Side-chain swaps in a nanobody against the small subunit of N,N-dimethylformamidase

The target was the small subunit of N,N-dimethylformamidase from Burkholderiales.

Target sequence: MYEIQPEDAELLKHFRTTTTKNRPLKLNRLLNRLRMEPMAGKQVIVCTKPYSEYAIGRLGEGRGDPVELAPQRYAKLADAQWALLKIRWAIHSPYPWPSDLD

Starting nanobody, numbered sequentially along the chain: QLQLVESGGGLVQAGGSLRLSCTASGRTDSMGWFRQGPGKEREFVALINGKGGSTYYADSVKGRFTISRDNAKNTLYLQMNSLKSEDTAVYYCAADKRPVVFVKDLDYWGKGTRVTVSS

The predicted pose of the binder on its target:
């Protein structure tokens, strides 16, 4: 399992300006690490209104448990994806989120 | 141990206004309001986080309720305008010392203050 390094925080700035076709290999490795967790309690993006509203959810512990939604709503999928990256960084990384990315 | 004390509840006519307060015994990050109406489960009303002061509201109260805080006084407020009979509930203050994303992660809860909206 990849161990997150202090310098990996510098990769985060490229997330919003790259696509899956042109992301640096080091950023892709970091992103893969940040989504490695069990399905129970896993953070997901939920479309709450078609094409117009998204939220971040947390999967339940078992089958049939409802998805818990965080109260924040996003008009753009890209903004929800950015917020989810920040959440996953906080879960998996011992390093603070760079303040200049806010 | 962080303690939360609500105040400001009471009887008010429909269409009226009321302001709730919640004083914390120490520093907090995320703070929010919840309510439980007669025969209903407790529901989320509003959340304010400590960094940046971002606010979030349940759809049922958007445009009528305003959450705010005074960090110097460790006090959370809920301004409730255009009150309806369905707003009748016990209102609870909740908080955490850390930022939360999900409201079920708030660890500290007050005992509540009753709001009754008469028709």
């Amino acid at each position: 399992m990849y161990e997150i390094q202090p310098e990996d925080a510098e990769l985060l700035k490229h997330f919003r300006t790259t696509t899956t076709k042109n992301r640096p290999l080091k950023l892709n490795r970091l992103l893969n690490r940040l989504r490695m967790e069990p399905m129970a309690g896993k953070q997901v993006i939920v479309c709450t209104k078609p094409y117009s509203e998204y939220a971040i959810g947390r999967l339940g512990e078992g089958r049939g448990d409802p998805v818990e939604l965080a109260p924040q709503r996003y008009a753009k999928l890209a903004d929800a994806q950015w917020a989810l990256l920040k959440i996953r960084w906080a879960i998996h990384s011992p390093y603070p989120w760079p303040s200049d990315l806010d | 141990q962080l303690q939360l004390v609500e105040s400001g509840g009471g009887l008010v006519q429909a269409g009226g206004s009321l302001r709730l307060s919640c004083t914390a015994s120490g520093r907090t990050d995320s703070m929010g309001w919840f309510r439980q109406g007669p025969g209903k489960e407790r529901e989320f009303v509003a959340l304010i986080n400590g960094k940046g002061g971002s606010t979030y509201y349940a759809d049922s109260v958007k445009g009528r309720f305003t959450i705010s805080r005074d960090n110097a006084k460790n006090t959370l407020y809920l301004q409730m305008n255009s009150l309806k009979s369905e707003d009748t509930a016990v209102y609870y203050c909740a908080a955490d010392k850390r930022p939360v994303v999900f409201v079920k992660d708030l660890d500290y809860w007050g005992k509540g203050t009753r709001v009754t909206v008469s028709s």

All structures and binding effects described here were computed, and none was measured.

The first mutant, N49V, was disfavored by the calculation relative to the starting nanobody, which served as the reference until a mutant improved on it. Binder N49 had no consistent contact with the target, and with valine there the complex could not be modelled reliably. The contacts did not explain the loss, and asparagine stayed.

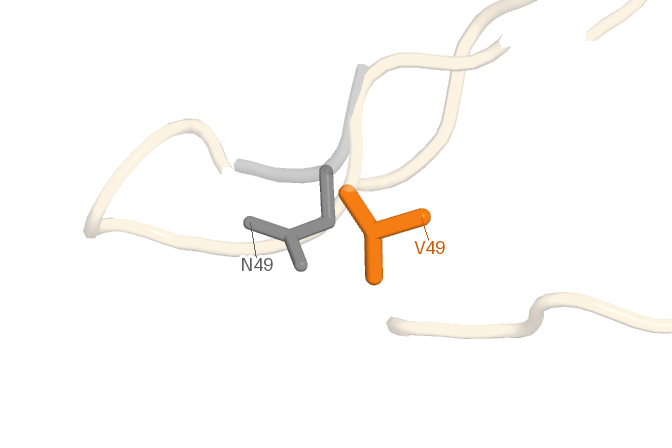
N49V is shown with the old side chain in gray and the new one in orange, with no target residue (blue in other close-ups) near enough to be drawn. The close-ups each come from a single predicted structure, whose polar contacts are dashed; the text goes by what most predictions agree on, which may be fewer bonds.

With F102D, predicted binding was far weaker. Binder F102 had rested against a broad patch formed by target I56, G57, R58, E68, L69 and A70, whereas the aspartate mutant had no dependable placement. A small, charged side chain probably could not cover the same surface, and it would be costly to remove from water near the acidic target E68. The swap was dropped.

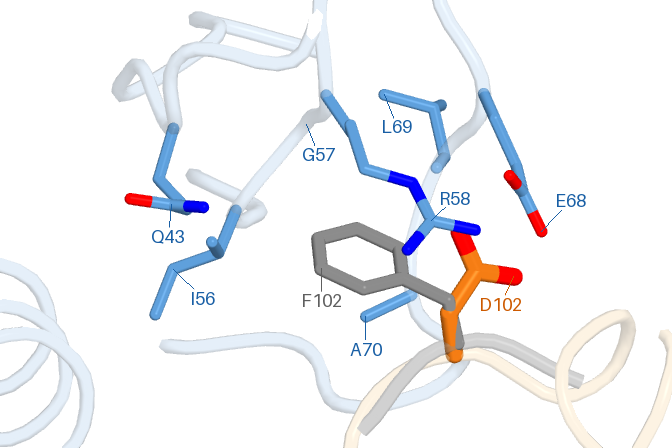
F102D is overlaid on the earlier pose, among target Q43, I56, G57, R58, E68, L69 and A70.

Y56G left predicted binding about the same. Binder Y56 had lain against target P71 and Q72 and hydrogen bonded to Q72, while glycine only grazed them. Elsewhere, binder N49 gained a hydrogen bond to target Q72, and binder P99 and V101 met target A90 and A70, respectively, though binder K104 lost its hold on target E68. The gains may have offset the losses, and the reference was unchanged.

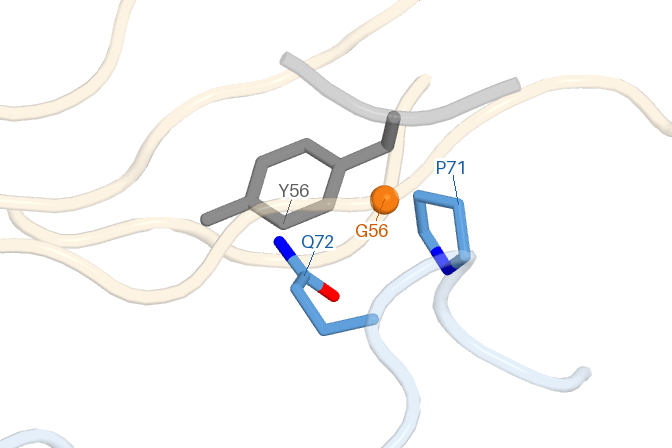
Y56G is shown beside target P71 and Q72.

At the same position, Y56F was predicted to destabilize the complex. Phenylalanine kept the ring that had touched target P71 and Q72, yet no reliable bound arrangement emerged. The missing hydroxyl was not a sufficient explanation, since glycine also lacked it and had been tolerated. The cause remained unclear, and tyrosine was kept.

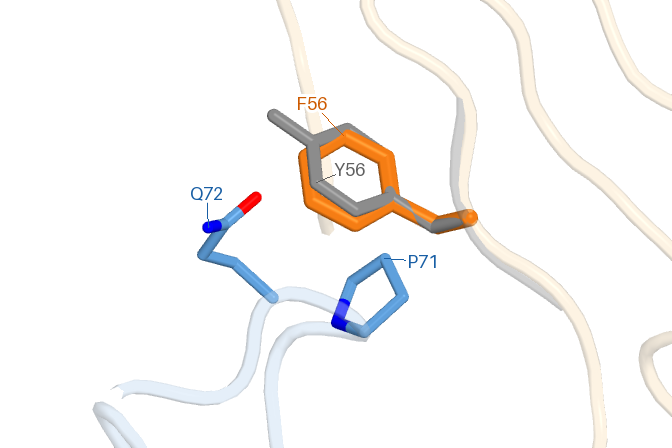
Y56F is overlaid on the earlier pose, next to target P71 and Q72.

The calculation strongly disfavored D105Y. Binder D105 had formed a salt bridge with target R58, and the tyrosine mutant could not be placed on the target with any certainty. Exchanging a compact carboxylate for a bulky neutral ring removed the charge that complemented the arginine, a likely reason for the loss. Aspartate remained.

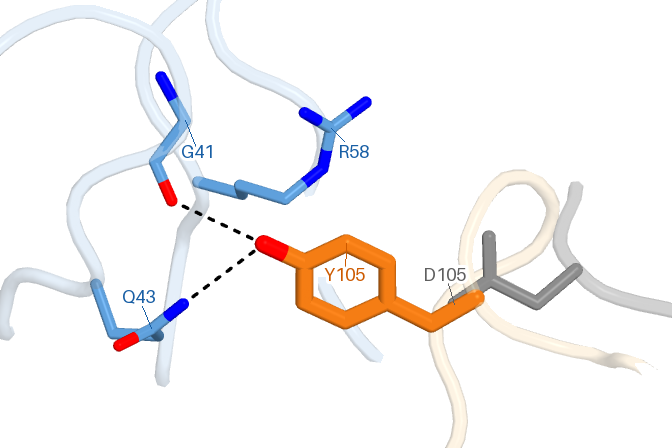
D105Y is shown with target G41, Q43 and R58.

G52I was predicted to stabilize the complex. Binder G52 had made no lasting contact, whereas isoleucine settled against K86, I87 and A90 on a target helix. Its branched hydrocarbon plausibly suited this surface, where even the lysine offered a nonpolar stem.

The nanobody also shifted on the target. Binder K51 came against target A90 and hydrogen bonded to the backbone of A90 and S93. In exchange, binder Y56 lost its contact with target P71 and its hydrogen bond to Q72, and binder K104 lost its backbone hydrogen bond to target E68. The benefit may therefore have come from the whole rearrangement. This mutant became the reference.

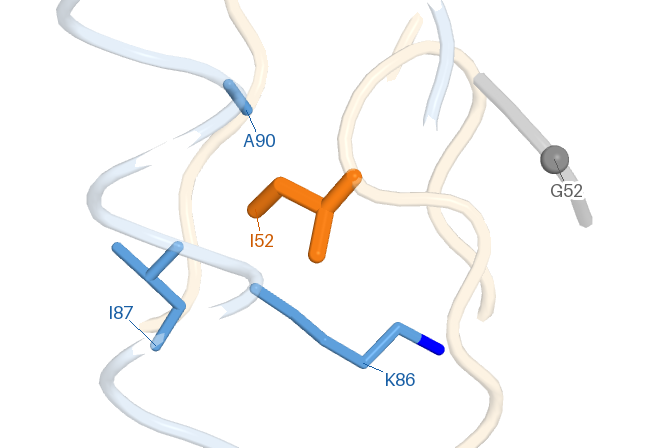
G52I is shown against target K86, I87 and A90, with the old binder overlaid on the new pose.

Predicted binding was stronger with F102Y. In the reference, binder F102 touched target Q43, G57, R58, E68, L69 and A70. Tyrosine preserved nearly all of that packing and added hydrogen bonds to target Q43 and the backbone of target G57. The patch appeared to suit an aromatic ring with a polar tip that could reach partners at its edge. F102Y joined G52I in the reference.

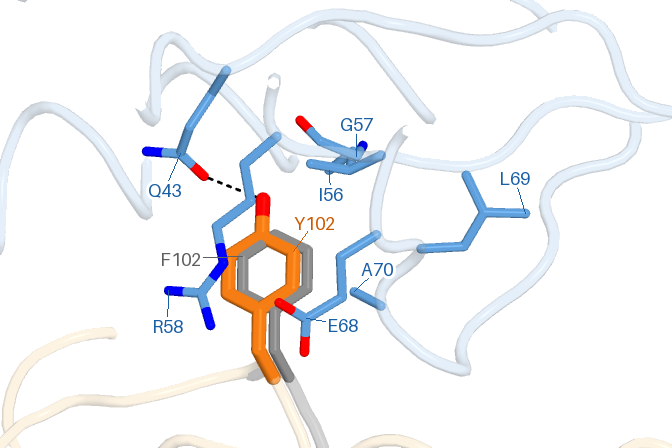
F102Y is shown among target Q43, I56, G57, R58, E68, L69 and A70.

Y102T, made from this new reference, was heavily disfavored by the calculation. Tyrosine had supplied both broad packing and hydrogen bonds to target Q43 and G57, but threonine gave no trustworthy model of the complex. Although it also carried a hydroxyl, it was probably too short to reach those partners or fill the space left by the ring. Tyrosine stayed.

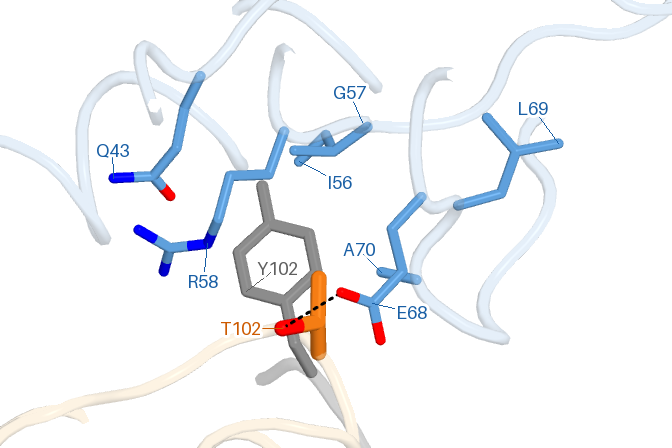
Y102T is shown with target Q43, I56, G57, R58, E68, L69 and A70.

The K51Y mutant had weaker predicted binding. Binder K51 had hydrogen bonded to the backbone of target A90 and S93, and tyrosine lay against target A90 and W97 without those bonds. Its neighbors were disturbed too: binder I52 lost its packing with target K86 and A90, and binder G53 lost its backbone hydrogen bond to K86. A new backbone bond from binder I52 to target K86 and renewed contact between binder Y56 and target P71 apparently did not compensate, so lysine was retained.

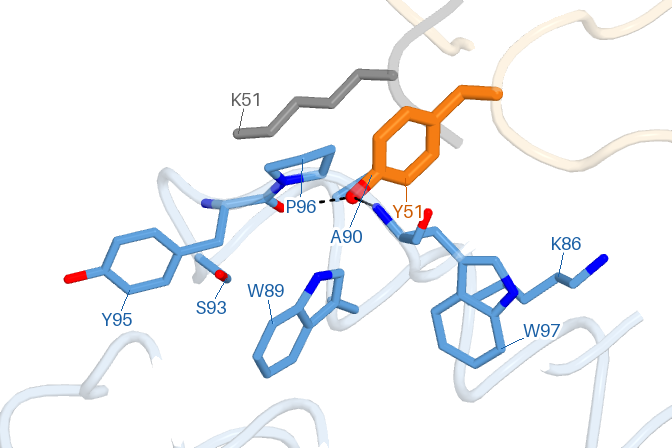
K51Y is shown near target K86, W89, A90, S93, Y95, P96 and W97.

Y102N was predicted to destabilize the complex severely and was set aside. Asparagine could in principle form hydrogen bonds, as binder Y102 had with target Q43 and G57, but the mutant found no well-defined position on the target. Together with the aspartate and threonine results, this suggested that polar groups helped here only when a large ring provided the packing.

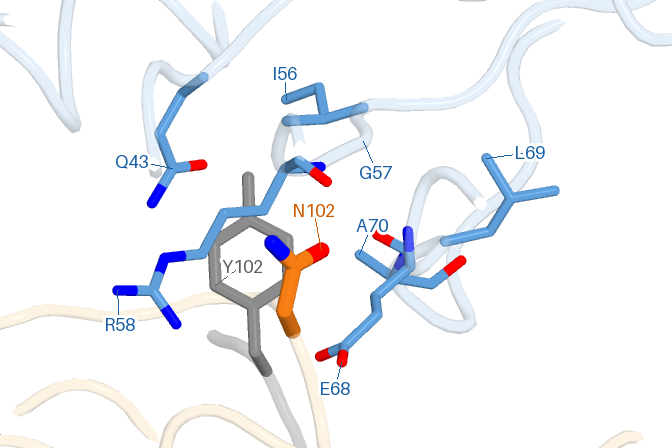
Y102N is shown amid target Q43, I56, G57, R58, E68, L69 and A70.

The calculation disfavored K51V, and the reference stood. Valine only brushed target A90 and could not reproduce the lysine's hydrogen bonds to the target backbone. Binder I52 also lost contact with target I87, and binder G53 again lost its bond to target K86. Both swaps at position 51 thus suggested that the long, amine-tipped lysine helped seat this part of the loop.

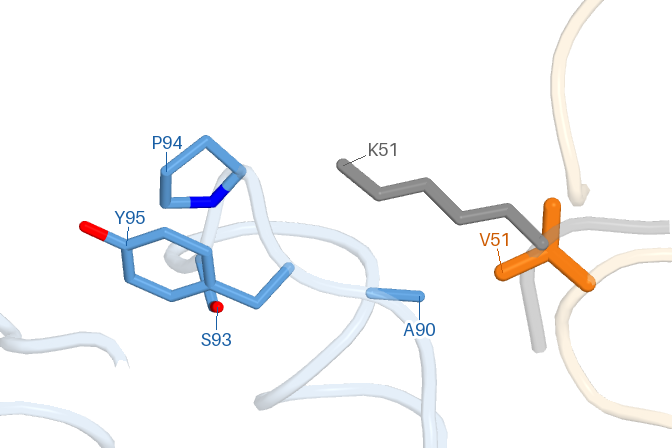
K51V is shown beside target A90, S93, P94 and Y95.

G53R was favored by the calculation. Binder G53 had offered only a backbone hydrogen bond to target K86. Arginine kept that bond, extended along target W97, S99 and D102, and formed a salt bridge with that aspartate. Its length and positive charge seemed to recruit more target surface without sacrificing the backbone contact. The reference now carried G52I/G53R/F102Y.

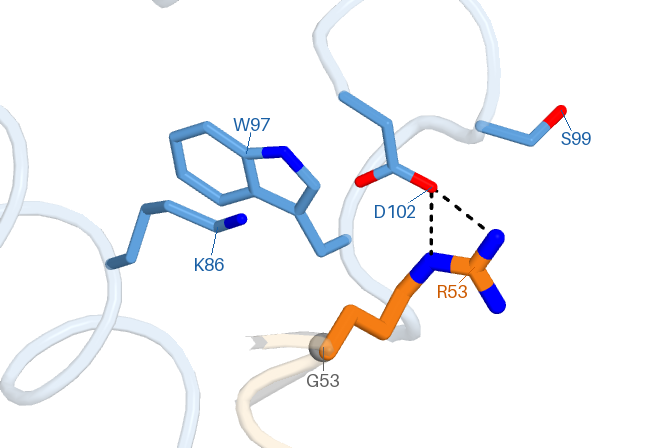
G53R is shown with target K86, W97, S99 and D102.

For V103D, predicted binding was weaker. Binder V103 had only skimmed target E68, and aspartate made similarly faint contact with target P71, while binder V101 lost its packing against target A70. These small changes explained little, although a carboxylate near the acidic target E68 may have unsettled the loop. Valine was kept.

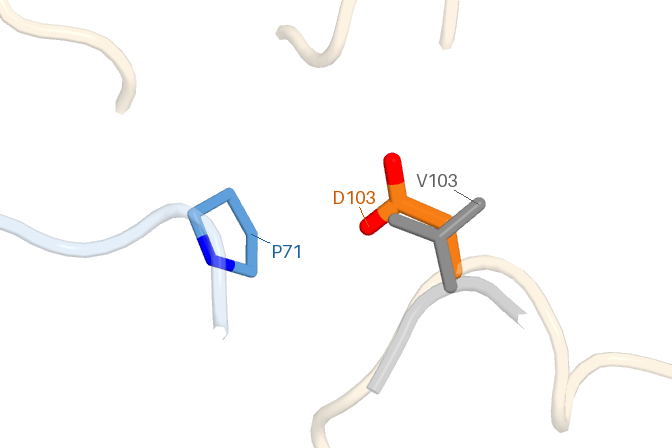
V103D is shown next to target P71.

Y56T made little difference to predicted binding. Binder Y56 now simply leaned on target Q72, and threonine kept that contact while adding a hydrogen bond. Binder P99 gained contact with target A90, and a potentially repulsive approach between binder D59 and target E53 disappeared. However, the hydrogen bonds from binder S54 to target K86 and from the binder Y57 backbone to target Q72 were lost. The changes seemed to cancel, and the swap was not carried forward.

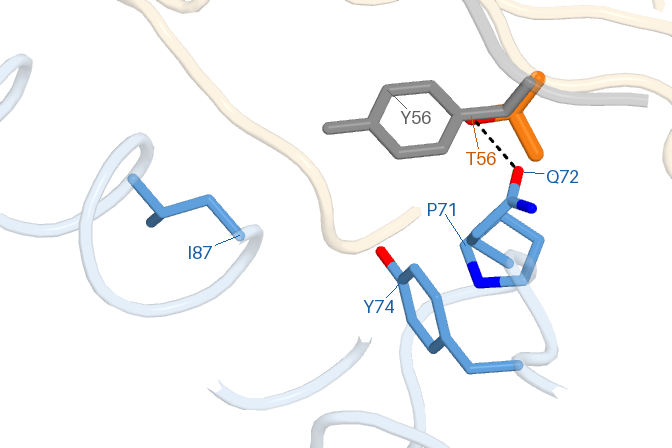
Y56T is shown with target P71, Q72, Y74 and I87.

D105T was predicted to destabilize the complex greatly. Threonine still touched target R58 and hydrogen bonded to it, but the salt bridge was gone. Other contacts moved as well: the backbone bond to target K86 passed from binder R53 to I52, binder R53 bonded to the backbone of target W97, and binder Y57 lost its bond to target Q72. Since both a small and a large neutral residue had fared badly at position 105, the negative charge was probably what mattered. Aspartate stayed.

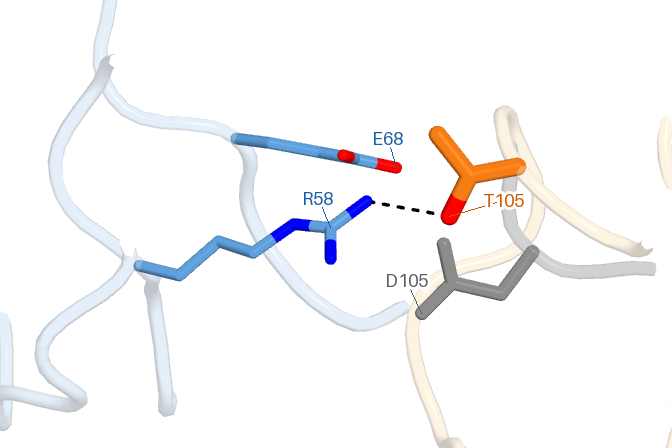
D105T is shown beside target R58 and E68.

The calculation was essentially indifferent to Y56A, so the reference was retained. Alanine rested against target Q72 as tyrosine had, and the only contact lost was the hydrogen bond from binder S54 to target K86. As with glycine and threonine, the result suggested that position 56 did not need a large side chain.

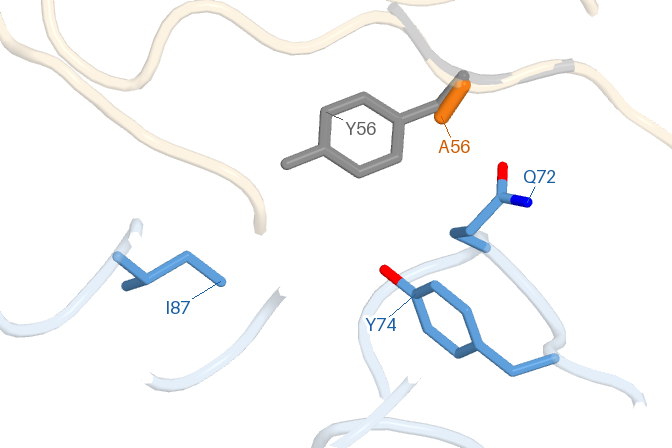
Y56A is shown with target Q72, Y74 and I87.

The best design overall was G52I/G53R/F102Y. Its predicted binding was far stronger than that of the starting nanobody, although its interface was modelled with only moderate confidence.

Final sequence: QLQLVESGGGLVQAGGSLRLSCTASGRTDSMGWFRQGPGKEREFVALINGKIRSTYYADSVKGRFTISRDNAKNTLYLQMNSLKSEDTAVYYCAADKRPVVYVKDLDYWGKGTRVTVSS

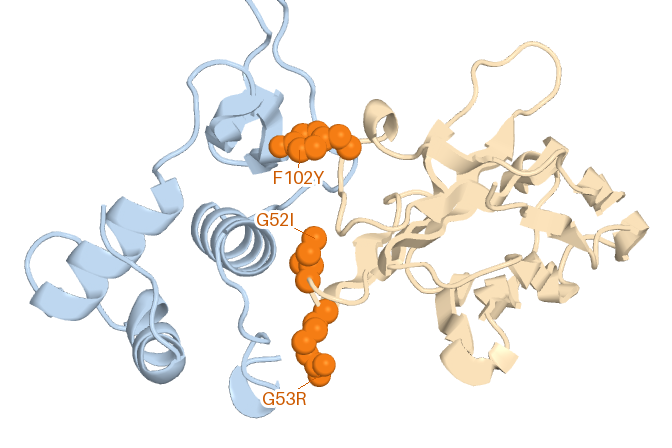
The final complex is shown with the target in pale blue, the binder in pale orange and the side chains of G52I/G53R/F102Y as orange spheres.

Against this target, the predictions favored a binder that engaged two regions. Around target R58, they called for an aromatic ring at binder position 102, preferably tyrosine, to cover target G57, R58 and E68 to A70 and hydrogen bond to Q43 and the G57 backbone. They also favored aspartate at binder position 105 to pair with target R58. Around the target helix bearing K86, I87 and A90, the preferred binder residues were lysine at 51 for hydrogen bonds to the target backbone, isoleucine at 52 for nonpolar packing, and arginine at 53 to reach target W97 and D102.

The swaps most strongly disfavored were small polar or acidic residues at binder position 102 and neutral ones at 105. The predictions also argued against tyrosine or valine at 51, aspartate at 103 and valine at 49. Binder position 56 accepted small residues without a predicted gain, but phenylalanine was disfavored there despite its close resemblance to tyrosine.